The target is an HNH nuclease domain-containing protein from the slime mold Dictyostelium, and the sequence below may be one domain of it. HNH nucleases are a broad family of enzymes that cut DNA.

Target sequence: MLKNNYNNKKEQRQKQQQRPRDLKIYINPSGYRKYYDENSKSWKFTHRTVGQRKVGRELYANEVVHHINKDTSDNRYSNLVVLKKNIHEQVHKSSYNESNCCFRCGRGSHWSSSCYASNDIDGNEL

The binder is an antibody Fv, a heavy-chain and a light-chain variable domain, numbered sequentially along each chain.

Starting design, heavy chain then light chain: VH: EVQLVESGGGLIQPGGSLRLSCAASGLTLSNNIMHWVRQAPGKGLEWVSVLFQLGTTYYADSVKGRFTISRNNSKNTLYLQMNSLRAEDTAIYYCARDNNFYFDSWGQGTLVTVSS VL: DIQMTQSPSSVSASVGDRVTITCRASQGIYNELAWYQQKPGKAPQLLIYAASNLQSGVPPRFSGSGSGTDFTLTITSLQPEDFASYYCQQDYDGDPLTFGGGTKVEIK

Modelled complex:
Amino acid sequence: MLKNNYNNKKEQRQKQQQRPRDLKIYINPSGYRKYYDENSKSWKFTHRTVGQRKVGRELYANEVVHHINKDTSDNRYSNLVVLKKNIHEQVHKSSYNESNCCFRCGRGSHWSSSCYASNDIDGNEL
Amino acid sequence: EVQLVESGGGLIQPGGSLRLSCAASGLTLSNNIMHWVRQAPGKGLEWVSVLFQLGTTYYADSVKGRFTISRNNSKNTLYLQMNSLRAEDTAIYYCARDNNFYFDSWGQGTLVTVSS
Amino acid sequence: DIQMTQSPSSVSASVGDRVTITCRASQGIYNELAWYQQKPGKAPQLLIYAASNLQSGVPPRFSGSGSGTDFTLTITSLQPEDFASYYCQQDYDGDPLTFGGGTKVEIK
């Protein structure tokens, strides 16, 4: 009956909040690492979570997180950069390693740290 | 069950070389991110090096240029080649598996003593 | 580098006592902090990840809390097997990883 049910539900919630849980990781077919986020009850890409921390906001629909050294297991802060999709496509076409094009605008004349462009190489406003 | 077993430690003079081994079972090294972490006697933990899944490596500044992390996938063994050893390299050396930035598996450690 | 300041450096307590260990990051790290237990002569073992999630096999008397810069590890009823050193570790920057200086817990 129902007195028993009330106390059991409260006790079960408290136990669930304290229950030990191993960190779960999945590597998708493309080699990207995902983790299970207990707060949202969903799988998330590790590199996208780190990218959001770098920019201090949620990523826009036209943004991706690029692995600078192309090792998708290397999700260190310094190895990830948030790019617009068109710049990411340019980086992949050029086999980029910082010497080929700017991560911000896509041009080959400077590095992203020295970028003062108002528009990217495709004319999109920055 | 994941097991990591280090070996190859010992007493060596300054300027000498040693190669540490970390034999893994219950995981495949080529699918994992592996680290070396050391602990000087009576002191805290210090990160040494990482080997990422596609072979990318990084080193602490204190060992850069002297130490090399590597693996042999057919033997499922991680290595740390230590050259130009110094007294400050004296420590217990652990290998550890990185699971999303947390070390969820550690070996028992192997002691390296660098002394005249 | 993100520095992790851990306190106290040691504590002596009786079985059944509540023990609290603190860790402070030199900058905000959200909840990207782990706690490790190292028993004498043994390797460290992961206790808590992401500030508050208990690793499998960790007794419920252990708990972690905090976010941003200030974190705590609490043992609510100290047992003889809890004699160990405890380390926090930030995983926010990864480059380089850094550990706190450690806290030695001694049973009276």
């Amino acid at each position: 009956m129902l007195k028993n049910n009330y106390n059991n539900k409260k006790e079960q919630r408290q136990k669930q909040q304290q229950r030990p849980r191993d960190l779960k990781i999945y590597i998708n077919p493309s080699g990207y690492r995902k983790y299970y986020d207990e707060n949202s009850k969903s799988w998330k890409f590790t590199h996208r979570t780190v990218g959001q921390r770098k920019v201090g906001r949620e990523l826009y629909a036209n943004e991706v997180v690029h692995h600078i050294n192309k090792d998708t297991s290397d999700n260190r802060y310094s190895n990830l950069v948030v790019l617009k999709k068109n710049i990411h496509e340019q980086v992949h076409k050029s086999s980029y390693n910082e010497s080929n094009c700017c991560f911000r605008c896509g041009r080959g004349s400077h590095w992203s740290s020295s970028c003062y462009a108002s528009n990217d190489i495709d004319g999109n406003e920055l | 069950e994941v097991q990591l077993v280090e070996s190859g430690g010992g007493l060596i003079q300054p300027g000498g070389s040693l190669r540490l081994s970390c034999a893994a079972s219950g995981l495949t090294l080529s699918n994992n991110i592996m680290h070396w972490v050391r602990q000087a006697p009576g002191k805290g933990l210090e990160w040494v090096s990482v080997l990422f899944q596609l072979g990318t490596t990084y080193y602490a500044d204190s060992v850069k240029g002297r130490f090399t992390i590597s693996r042999n996938n057919s033997k499922n063994t991680l290595y740390l080649q230590m050259n130009s050893l110094r007294a400050e390299d004296t420590a217990i050396y652990y290998c550890a598996r990185d699971n999303n930035f947390y070390f969820d598996s550690w070996g028992q450690g192997t002691l390296v003593t660098v002394s005249s | 580098d993100i520095q992790m300041t851990q306190s106290p450096s040691s504590v002596s307590a009786s079985v059944g006592d509540r023990v609290t260990i603190t860790c402070r990051a030199s900058q905000g790290i959200y909840n990207e902090l782990a706690w490790y237990q190292q028993k004498p002569g043994k390797a460290p073992q992961l206790l808590i990840y992401a500030a508050s999630n208990l690793q499998s096999g960790v007794p419920p008397r252990f708990s972690g809390s905090g976010s941003g810069t200030d974190f705590t590890l609490t043992i609510t009823s100290l047992q003889p097997e809890d004699f160990a050193s405890y380390y926090c570790q930030q995983d926010y920057d990864g480059d380089p990883l850094t550990f706190g200086g450690g806290t030695k817990v001694e049973i009276k």

The site combines a loop (Pro20 to Ile25), a strand carrying Arg33, a helix presenting Thr46, Val50 and Arg53, and a second loop (Asn69 to Arg76) that leads into Tyr77. It is rich in arginine and aspartate, with a nonpolar patch around Leu23, Ile25 and Val50. In the starting model, the heavy chain covers the second loop and reaches the nonpolar patch, while the light chain holds the first loop and the Arg53 and Arg76 region.

Everything here is computed: a structure prediction model's interface score, not a laboratory measurement, decides whether a mutant counts as better or worse. Each mutant is built on the best design so far and replaces it only if it is predicted to be better.

## Mutant 1: heavy-chain Ile33Glu, Leu54Tyr and Tyr58Glu

All three edits fall in the heavy chain, at CDR-H1 (33) and CDR-H2 (54 and 58). Ile33 packs against target Arg33 and Ser73. Leu54 rests on target Asp71 and hydrogen-bonds to it through its backbone. Tyr58 hydrogen-bonds to target Asn69, Asp74 and Arg76, and also packs on Arg76.

Together the edits are predicted to be strongly damaging, and the best design so far stays as it was. The model finds no reliable pose, so the new contacts can't be read. One likely contributor is Glu58, which gives up an aromatic ring and puts negative charge near target Asp74.

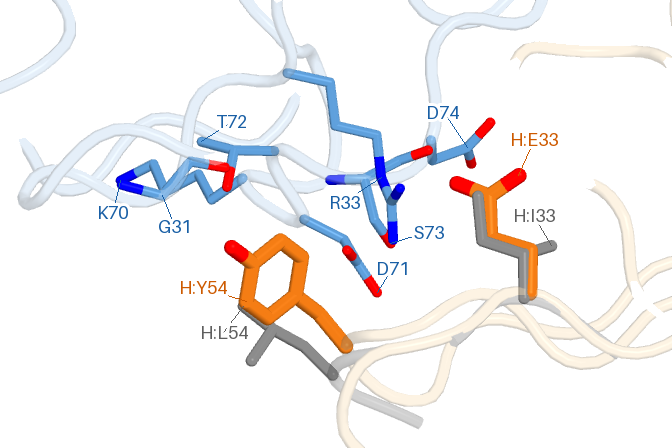
Heavy-chain Leu54Tyr and Ile33Glu laid onto the earlier design's pose, with the old side chains in gray, the new ones in orange and target residues including Arg33, Asp71 and Ser73 in blue. Here and below, any dashes link polar atoms that lie close in one sampled model; the discussion ignores those that don't recur across predictions.

## Mutant 2: heavy-chain Phe101His, light-chain Tyr49Arg and Tyr92Trp

Heavy-chain Phe101, in CDR-H3, packs on target Val50 and Asn75. Light-chain Tyr49, a framework residue, packs on target Leu23, and its side chain hydrogen-bonds to the backbone of target Arg21. Light-chain Tyr92, in CDR-L3, packs on target Tyr77.

This mutant is predicted to be strongly damaging and is dropped. Again no dependable pose emerges. Arg49 probably hurts by placing a positive charge beside target Arg21, but the three edits can't be separated.

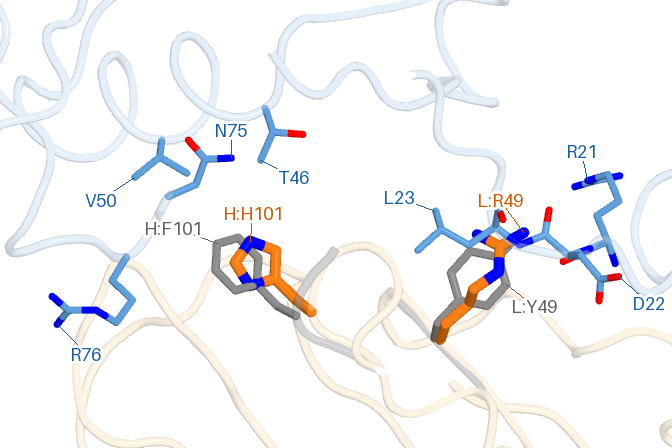
Heavy-chain Phe101His and light-chain Tyr49Arg laid onto the earlier design's pose, near target Arg21, Leu23, Val50 and Asn75.

## Mutant 3: heavy-chain Gly55Ala and Asn100Arg, light-chain Asp95Tyr

Heavy-chain Gly55, in CDR-H2, only grazes target Asp71. Heavy-chain Asn100, in CDR-H3, packs on target Leu23, Ile25 and Thr46 and hydrogen-bonds to Thr46. Light-chain Asp95, in CDR-L3, packs on target Arg76 and forms a salt bridge with it.

The combination is predicted to be strongly damaging, so nothing is carried forward. The binder's placement is too uncertain to list contacts. Tyr95 has no negative charge to pair with target Arg76, which may be part of the cost.

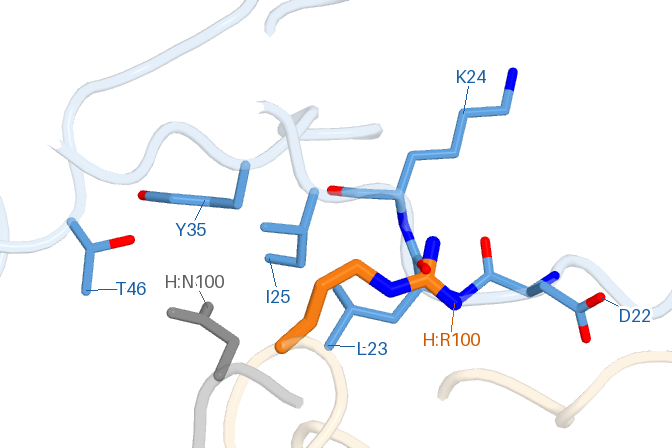
Heavy-chain Asn100Arg laid onto the earlier design's pose, near target Leu23, Ile25, Tyr35 and Thr46.

## Mutant 4: heavy-chain Phe101Met, light-chain Leu54Thr

Heavy-chain Phe101 is edited again, from the same packing on target Val50 and Asn75. Light-chain Leu54, in CDR-L2, packs on target Pro20 and shares a backbone-to-backbone hydrogen bond with target Arg21.

The pair is predicted to be strongly damaging, and the best design so far is unchanged. The model commits to no clear pose. Thr54 is smaller and more polar than leucine, so it probably covers Pro20 less well; how much Met101 adds is unknown.

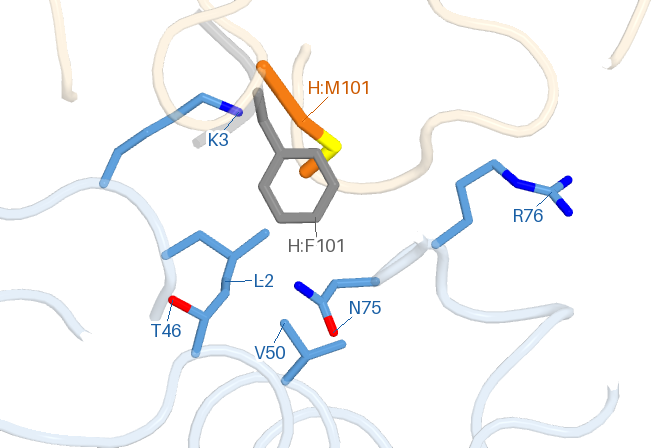
Heavy-chain Phe101Met, near target Thr46, Val50, Asn75 and Arg76.

## Mutant 5: heavy-chain Gln53Leu, light-chain Glu32Tyr

Heavy-chain Gln53, in CDR-H2, hydrogen-bonds to target Arg33, and its backbone hydrogen-bonds to target Ser73. Light-chain Glu32, in CDR-L1, packs on target Arg53 and forms a salt bridge with it.

This mutant is predicted to be damaging and is set aside, with its pose left unresolved. Leucine's side chain can't hydrogen-bond, so the link to target Arg33 is a plausible loss. The data don't show which edit matters more.

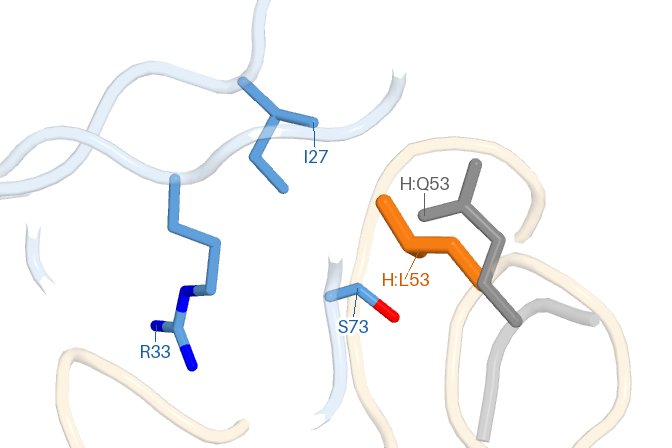
Heavy-chain Gln53Leu, near target Ile27, Arg33 and Ser73.

## Mutant 6: heavy-chain Gln53Met, light-chain Gln55Asn

Heavy-chain Gln53 starts from the same bonds to target Arg33 and Ser73. Light-chain Gln55, in CDR-L2, packs on target Asp22 and hydrogen-bonds to it.

The prediction is damaging, and the best design so far holds. No trustworthy pose is available. Methionine matches glutamine in length but not in polarity, so the contact with target Arg33 may suffer here too, although Gln55Asn could share the blame.

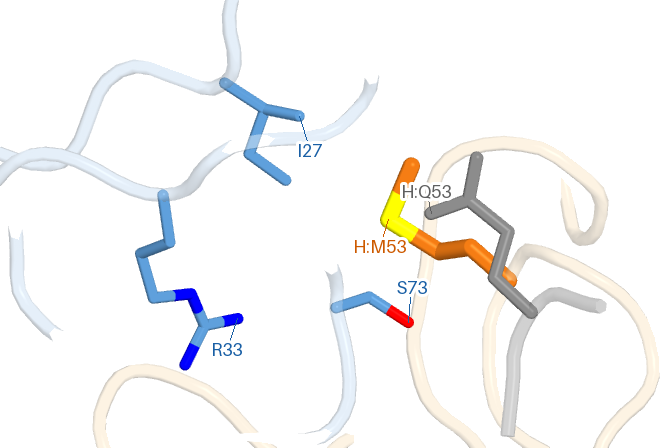
Heavy-chain Gln53Met, near target Ile27, Arg33 and Ser73.

## Mutant 7: heavy-chain Asn31Gly, light-chain Leu54Met and Tyr92Arg

Heavy-chain Asn31, in CDR-H1, lies at the edge of the interface near target Ile27 and Arg33. Light-chain Leu54 packs on target Pro20 and keeps its backbone pairing with Arg21. Light-chain Tyr92 packs on target Tyr77.

The trio is predicted to be advantageous, and all three edits are carried forward. Gly31 stays peripheral, Met54 keeps both of leucine's contacts, and Arg92 still packs on target Tyr77. Nearby, light-chain Glu32 now packs on and hydrogen-bonds to Tyr77, while light-chain Gln55 loses its hydrogen bond to Asp22. The contacts don't reveal which edit helps.

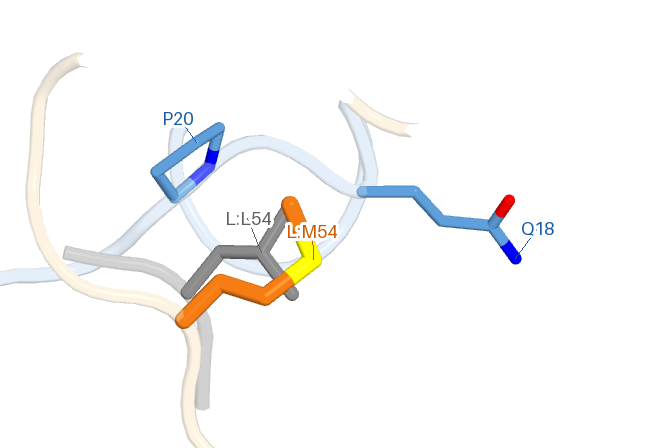
Light-chain Leu54Met, near target Gln18 and Pro20.

## Mutant 8: light-chain Asn53Asp, Arg92Ile and Asp95Asn

Light-chain Asn53, in CDR-L2, sits just within reach of target Arg21. The newly acquired Arg92 packs on target Tyr77, and Asp95 holds its salt bridge with target Arg76.

The set is predicted to be strongly damaging and is not kept. The modelled pose is unreliable. Asn95 is close to aspartate in size but neutral, so losing the charge pairing with Arg76 is a reasonable suspect among the three edits.

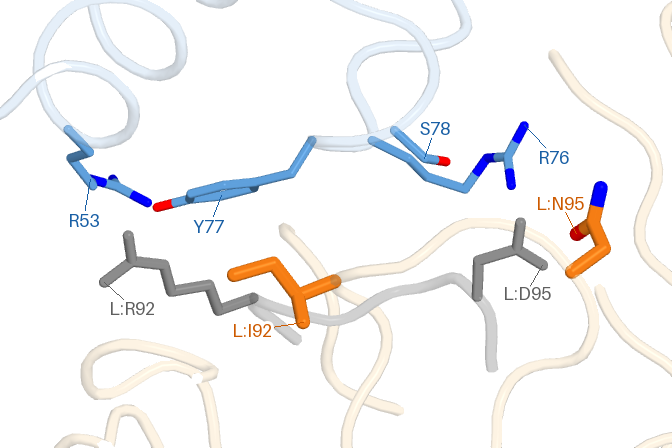
Light-chain Arg92Ile and Asp95Asn, near target Arg53, Arg76, Tyr77 and Ser78.

## Mutant 9: light-chain Asn53Thr and Asp93Gly

Light-chain Asn53 still has only a marginal contact with target Arg21. Light-chain Asp93, in CDR-L3, has no steady contact with the target.

The pair is predicted to be advantageous and becomes the best design so far. Thr53 packs on Arg21, and Gly93 comes near target Asn75, Arg76 and Tyr77. Light-chain Gln55 regains its hydrogen bond to Asp22, and light-chain Asp95 gains one to Ser78. In exchange, heavy-chain Phe101 loses packing on Val50, and light-chain Glu32 loses packing on Tyr77. The added hydrogen bonds may explain the gain, but credit can't be divided between the edits.

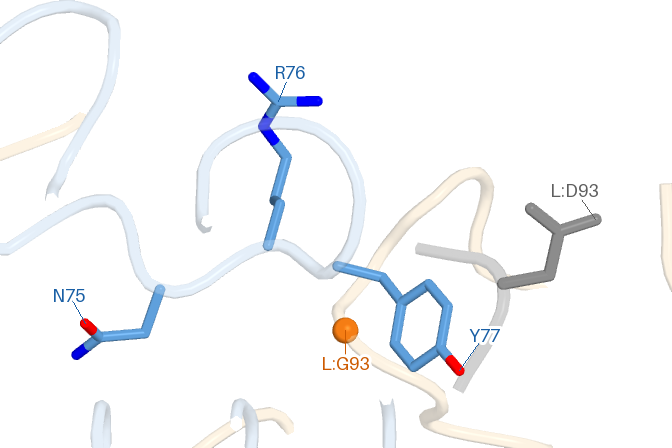
Light-chain Asp93Gly, with the old binder laid onto the new pose, near target Asn75, Arg76 and Tyr77.

## Mutant 10: heavy-chain Leu54Tyr, light-chain Glu32Trp

Heavy-chain Leu54 packs on target Asp71 and hydrogen-bonds to it through its backbone. Light-chain Glu32 keeps its salt bridge with target Arg53.

The two edits together are predicted to be advantageous, and both are carried forward. Tyr54 packs on Asp71 and Ser73, and the backbone of heavy-chain Thr56 now bonds to Asp71. Trp32 gives up the salt bridge and packs on Thr49 and Val50 instead. In CDR-H3, Asn100 trades packing on Leu23 for packing on Tyr35. Trp32 likely helps by laying a large nonpolar surface over Val50. Tyr54 also appears in mutant 1, so that failure need not be its doing.

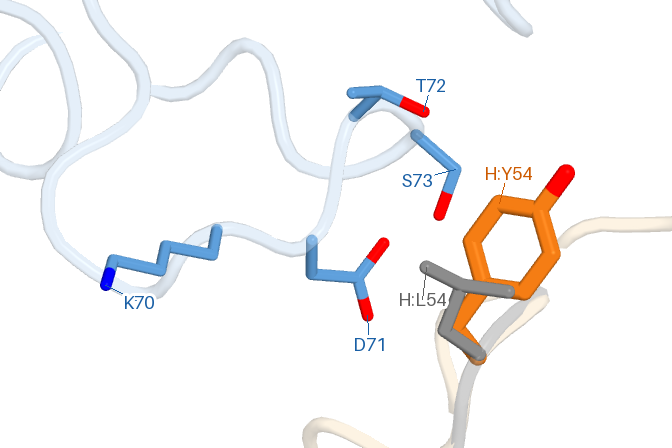
Heavy-chain Leu54Tyr, near target Lys70, Asp71, Thr72 and Ser73.

## Mutant 11: heavy-chain Phe101Tyr, light-chain Gly93Ile

Heavy-chain Phe101 now packs on target Thr46, Val50 and Asn75. Light-chain Gly93 lies close to target Tyr77 without firm contact.

The combination is predicted to be strongly damaging and is rejected. The binder adopts a different pose, in which Tyr101 hydrogen-bonds to the backbone of Asn75 and packs on Tyr77, while Ile93 packs on Thr49 and Val50. Tyrosine's added hydroxyl may suit the nonpolar Val50 contact poorly, though Ile93 could equally drive the change.

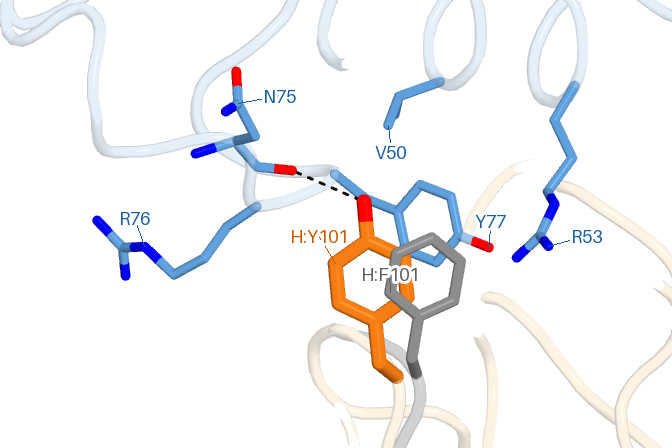
Heavy-chain Phe101Tyr, with the old binder laid onto the new pose, near target Val50, Asn75, Arg76 and Tyr77.

## Mutant 12: heavy-chain Asp104Tyr, light-chain Asn31Val

Heavy-chain Asp104, in CDR-H3, has a slight contact with target Leu23. Light-chain Asn31, in CDR-L1, has a similarly slight one with target Asn39.

This mutant is predicted to be damaging and is left behind. Tyr104 packs on Pro20, Arg21 and Asp22 and hydrogen-bonds to the backbone of Pro20, whereas Val31 touches nothing steadily. The pose shifts: heavy-chain Arg97 gains a salt bridge with Asp22, but light-chain Trp32 loses Val50 and light-chain Tyr49 loses its bond to Arg21. The new contacts at Tyr104 apparently don't repay those losses.

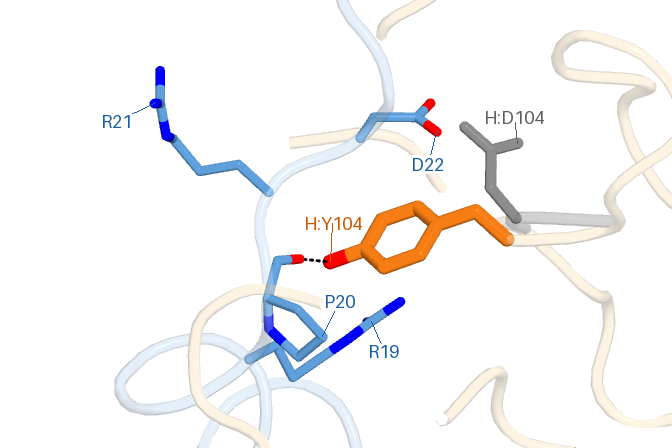
Heavy-chain Asp104Tyr, with the old binder laid onto the new pose, near target Arg19, Pro20, Arg21 and Asp22.

## Mutant 13: light-chain Met54Glu and Asp95Val

Light-chain Met54 packs on target Pro20 and pairs backbone to backbone with Arg21. Light-chain Asp95 packs on and salt-bridges target Arg76, and hydrogen-bonds to both the side chain and the backbone of Ser78.

The pair is predicted to be damaging, so the best design so far remains. Glu54 keeps only loose contact with Lys15, Pro20 and Arg21. Val95 still packs on Arg76, but its nonpolar side chain can't replace the salt bridge or the hydrogen bonds, which probably accounts for some of the loss.

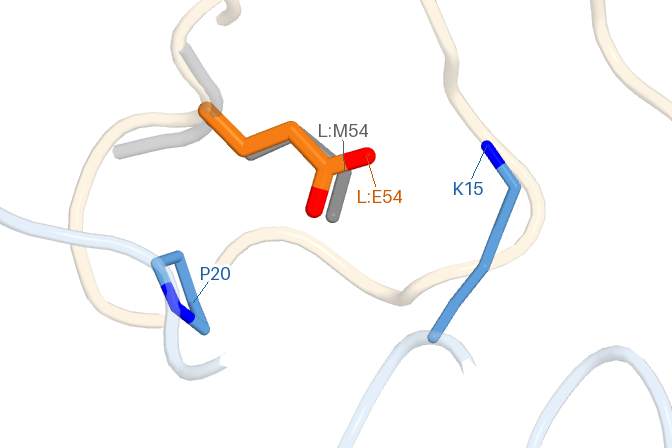
Light-chain Met54Glu, with the old binder laid onto the new pose, near target Lys15 and Pro20.

## Mutant 14: heavy-chain Tyr58Trp, light-chain Gly93Glu

Heavy-chain Tyr58 packs on target Arg76 and hydrogen-bonds to Asn69, Asp74 and Arg76. Light-chain Gly93 remains loosely placed near target Tyr77.

Here the prediction is tolerated: about level with the best design so far, which is not replaced. Trp58 keeps the packing on Arg76 but loses all three hydrogen bonds. Glu93 lies near Arg53 and Tyr77, and light-chain Asp95 loses its salt bridge with Arg76. Keeping an aromatic ring at 58 may soften these losses, but the contacts don't fully explain the even result.

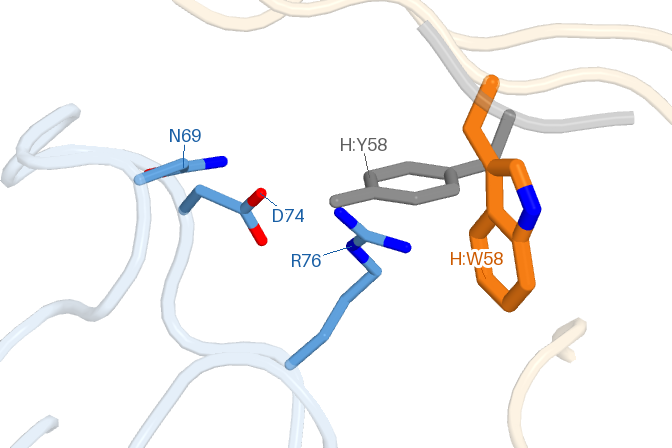
Heavy-chain Tyr58Trp, near target Asn69, Asp74 and Arg76.

## Mutant 15: heavy-chain Tyr58Ile, light-chain Ser56Asp

Heavy-chain Tyr58 again starts with its packing and three hydrogen bonds. Light-chain Ser56, in CDR-L2, hydrogen-bonds to target Asp22 through both backbone and side chain.

The pair is predicted to be damaging and is not adopted. Ile58 retains only packing on Arg76. Asp56 packs on Asp22 with like charges close together, and that repulsion is a likely factor. The pose shifts, and light-chain Trp32, Tyr49 and Met54 lose contacts with Thr49, the Arg21 backbone and Pro20.

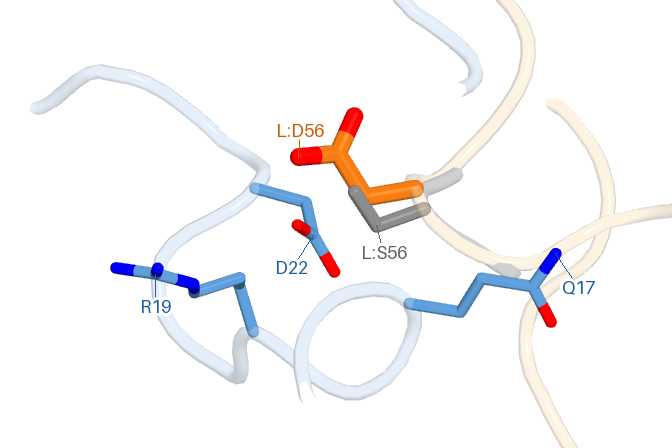
Light-chain Ser56Asp, with the old binder laid onto the new pose, near target Gln17, Arg19 and Asp22.

## The best design overall

Mutant 10 is the overall best. It carries heavy-chain Asn31Gly and Leu54Tyr, and light-chain Glu32Trp, Asn53Thr, Leu54Met, Tyr92Arg and Asp93Gly. Its predicted advantage over the start is large, while confidence in its modelled interface is moderate.

Final design, heavy chain then light chain: VH: EVQLVESGGGLIQPGGSLRLSCAASGLTLSGNIMHWVRQAPGKGLEWVSVLFQYGTTYYADSVKGRFTISRNNSKNTLYLQMNSLRAEDTAIYYCARDNNFYFDSWGQGTLVTVSS VL: DIQMTQSPSSVSASVGDRVTITCRASQGIYNWLAWYQQKPGKAPQLLIYAASTMQSGVPPRFSGSGSGTDFTLTITSLQPEDFASYYCQQDRGGDPLTFGGGTKVEIK

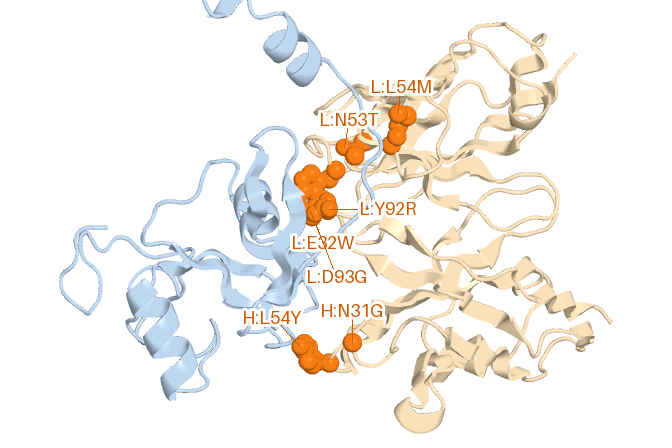
The whole final complex, with the target in pale blue, the binder in pale orange and the side chains that differ from the start as orange spheres.

## What this target wants from a binder

In the heavy chain, the predictions favor phenylalanine at 101, against Thr46, Val50 and Asn75: histidine, methionine and tyrosine all appear in strongly damaging mutants. Position 58 favors an aromatic residue over Arg76, since tryptophan is tolerated while glutamate and isoleucine occur in damaging mutants. Position 53 favors a polar glutamine facing Arg33 over leucine or methionine. Tyrosine at 54 is compatible with the Asp71 loop.

In the light chain, position 54 favors a long nonpolar side chain on Pro20, not threonine or glutamate. Position 95 favors aspartate near Arg76 and Ser78, although mutant 14 suggests the salt bridge is not everything. Tryptophan at 32, over Thr49 and Val50, belongs to the best design, whereas tyrosine there came in a damaging pair.

The predictions advise against adding positive charge beside Arg21 or negative charge beside Asp22 and Asp74, and against trusting new contacts that shift the whole pose. Because every mutant combines edits, these are leads to test one at a time, not settled rules.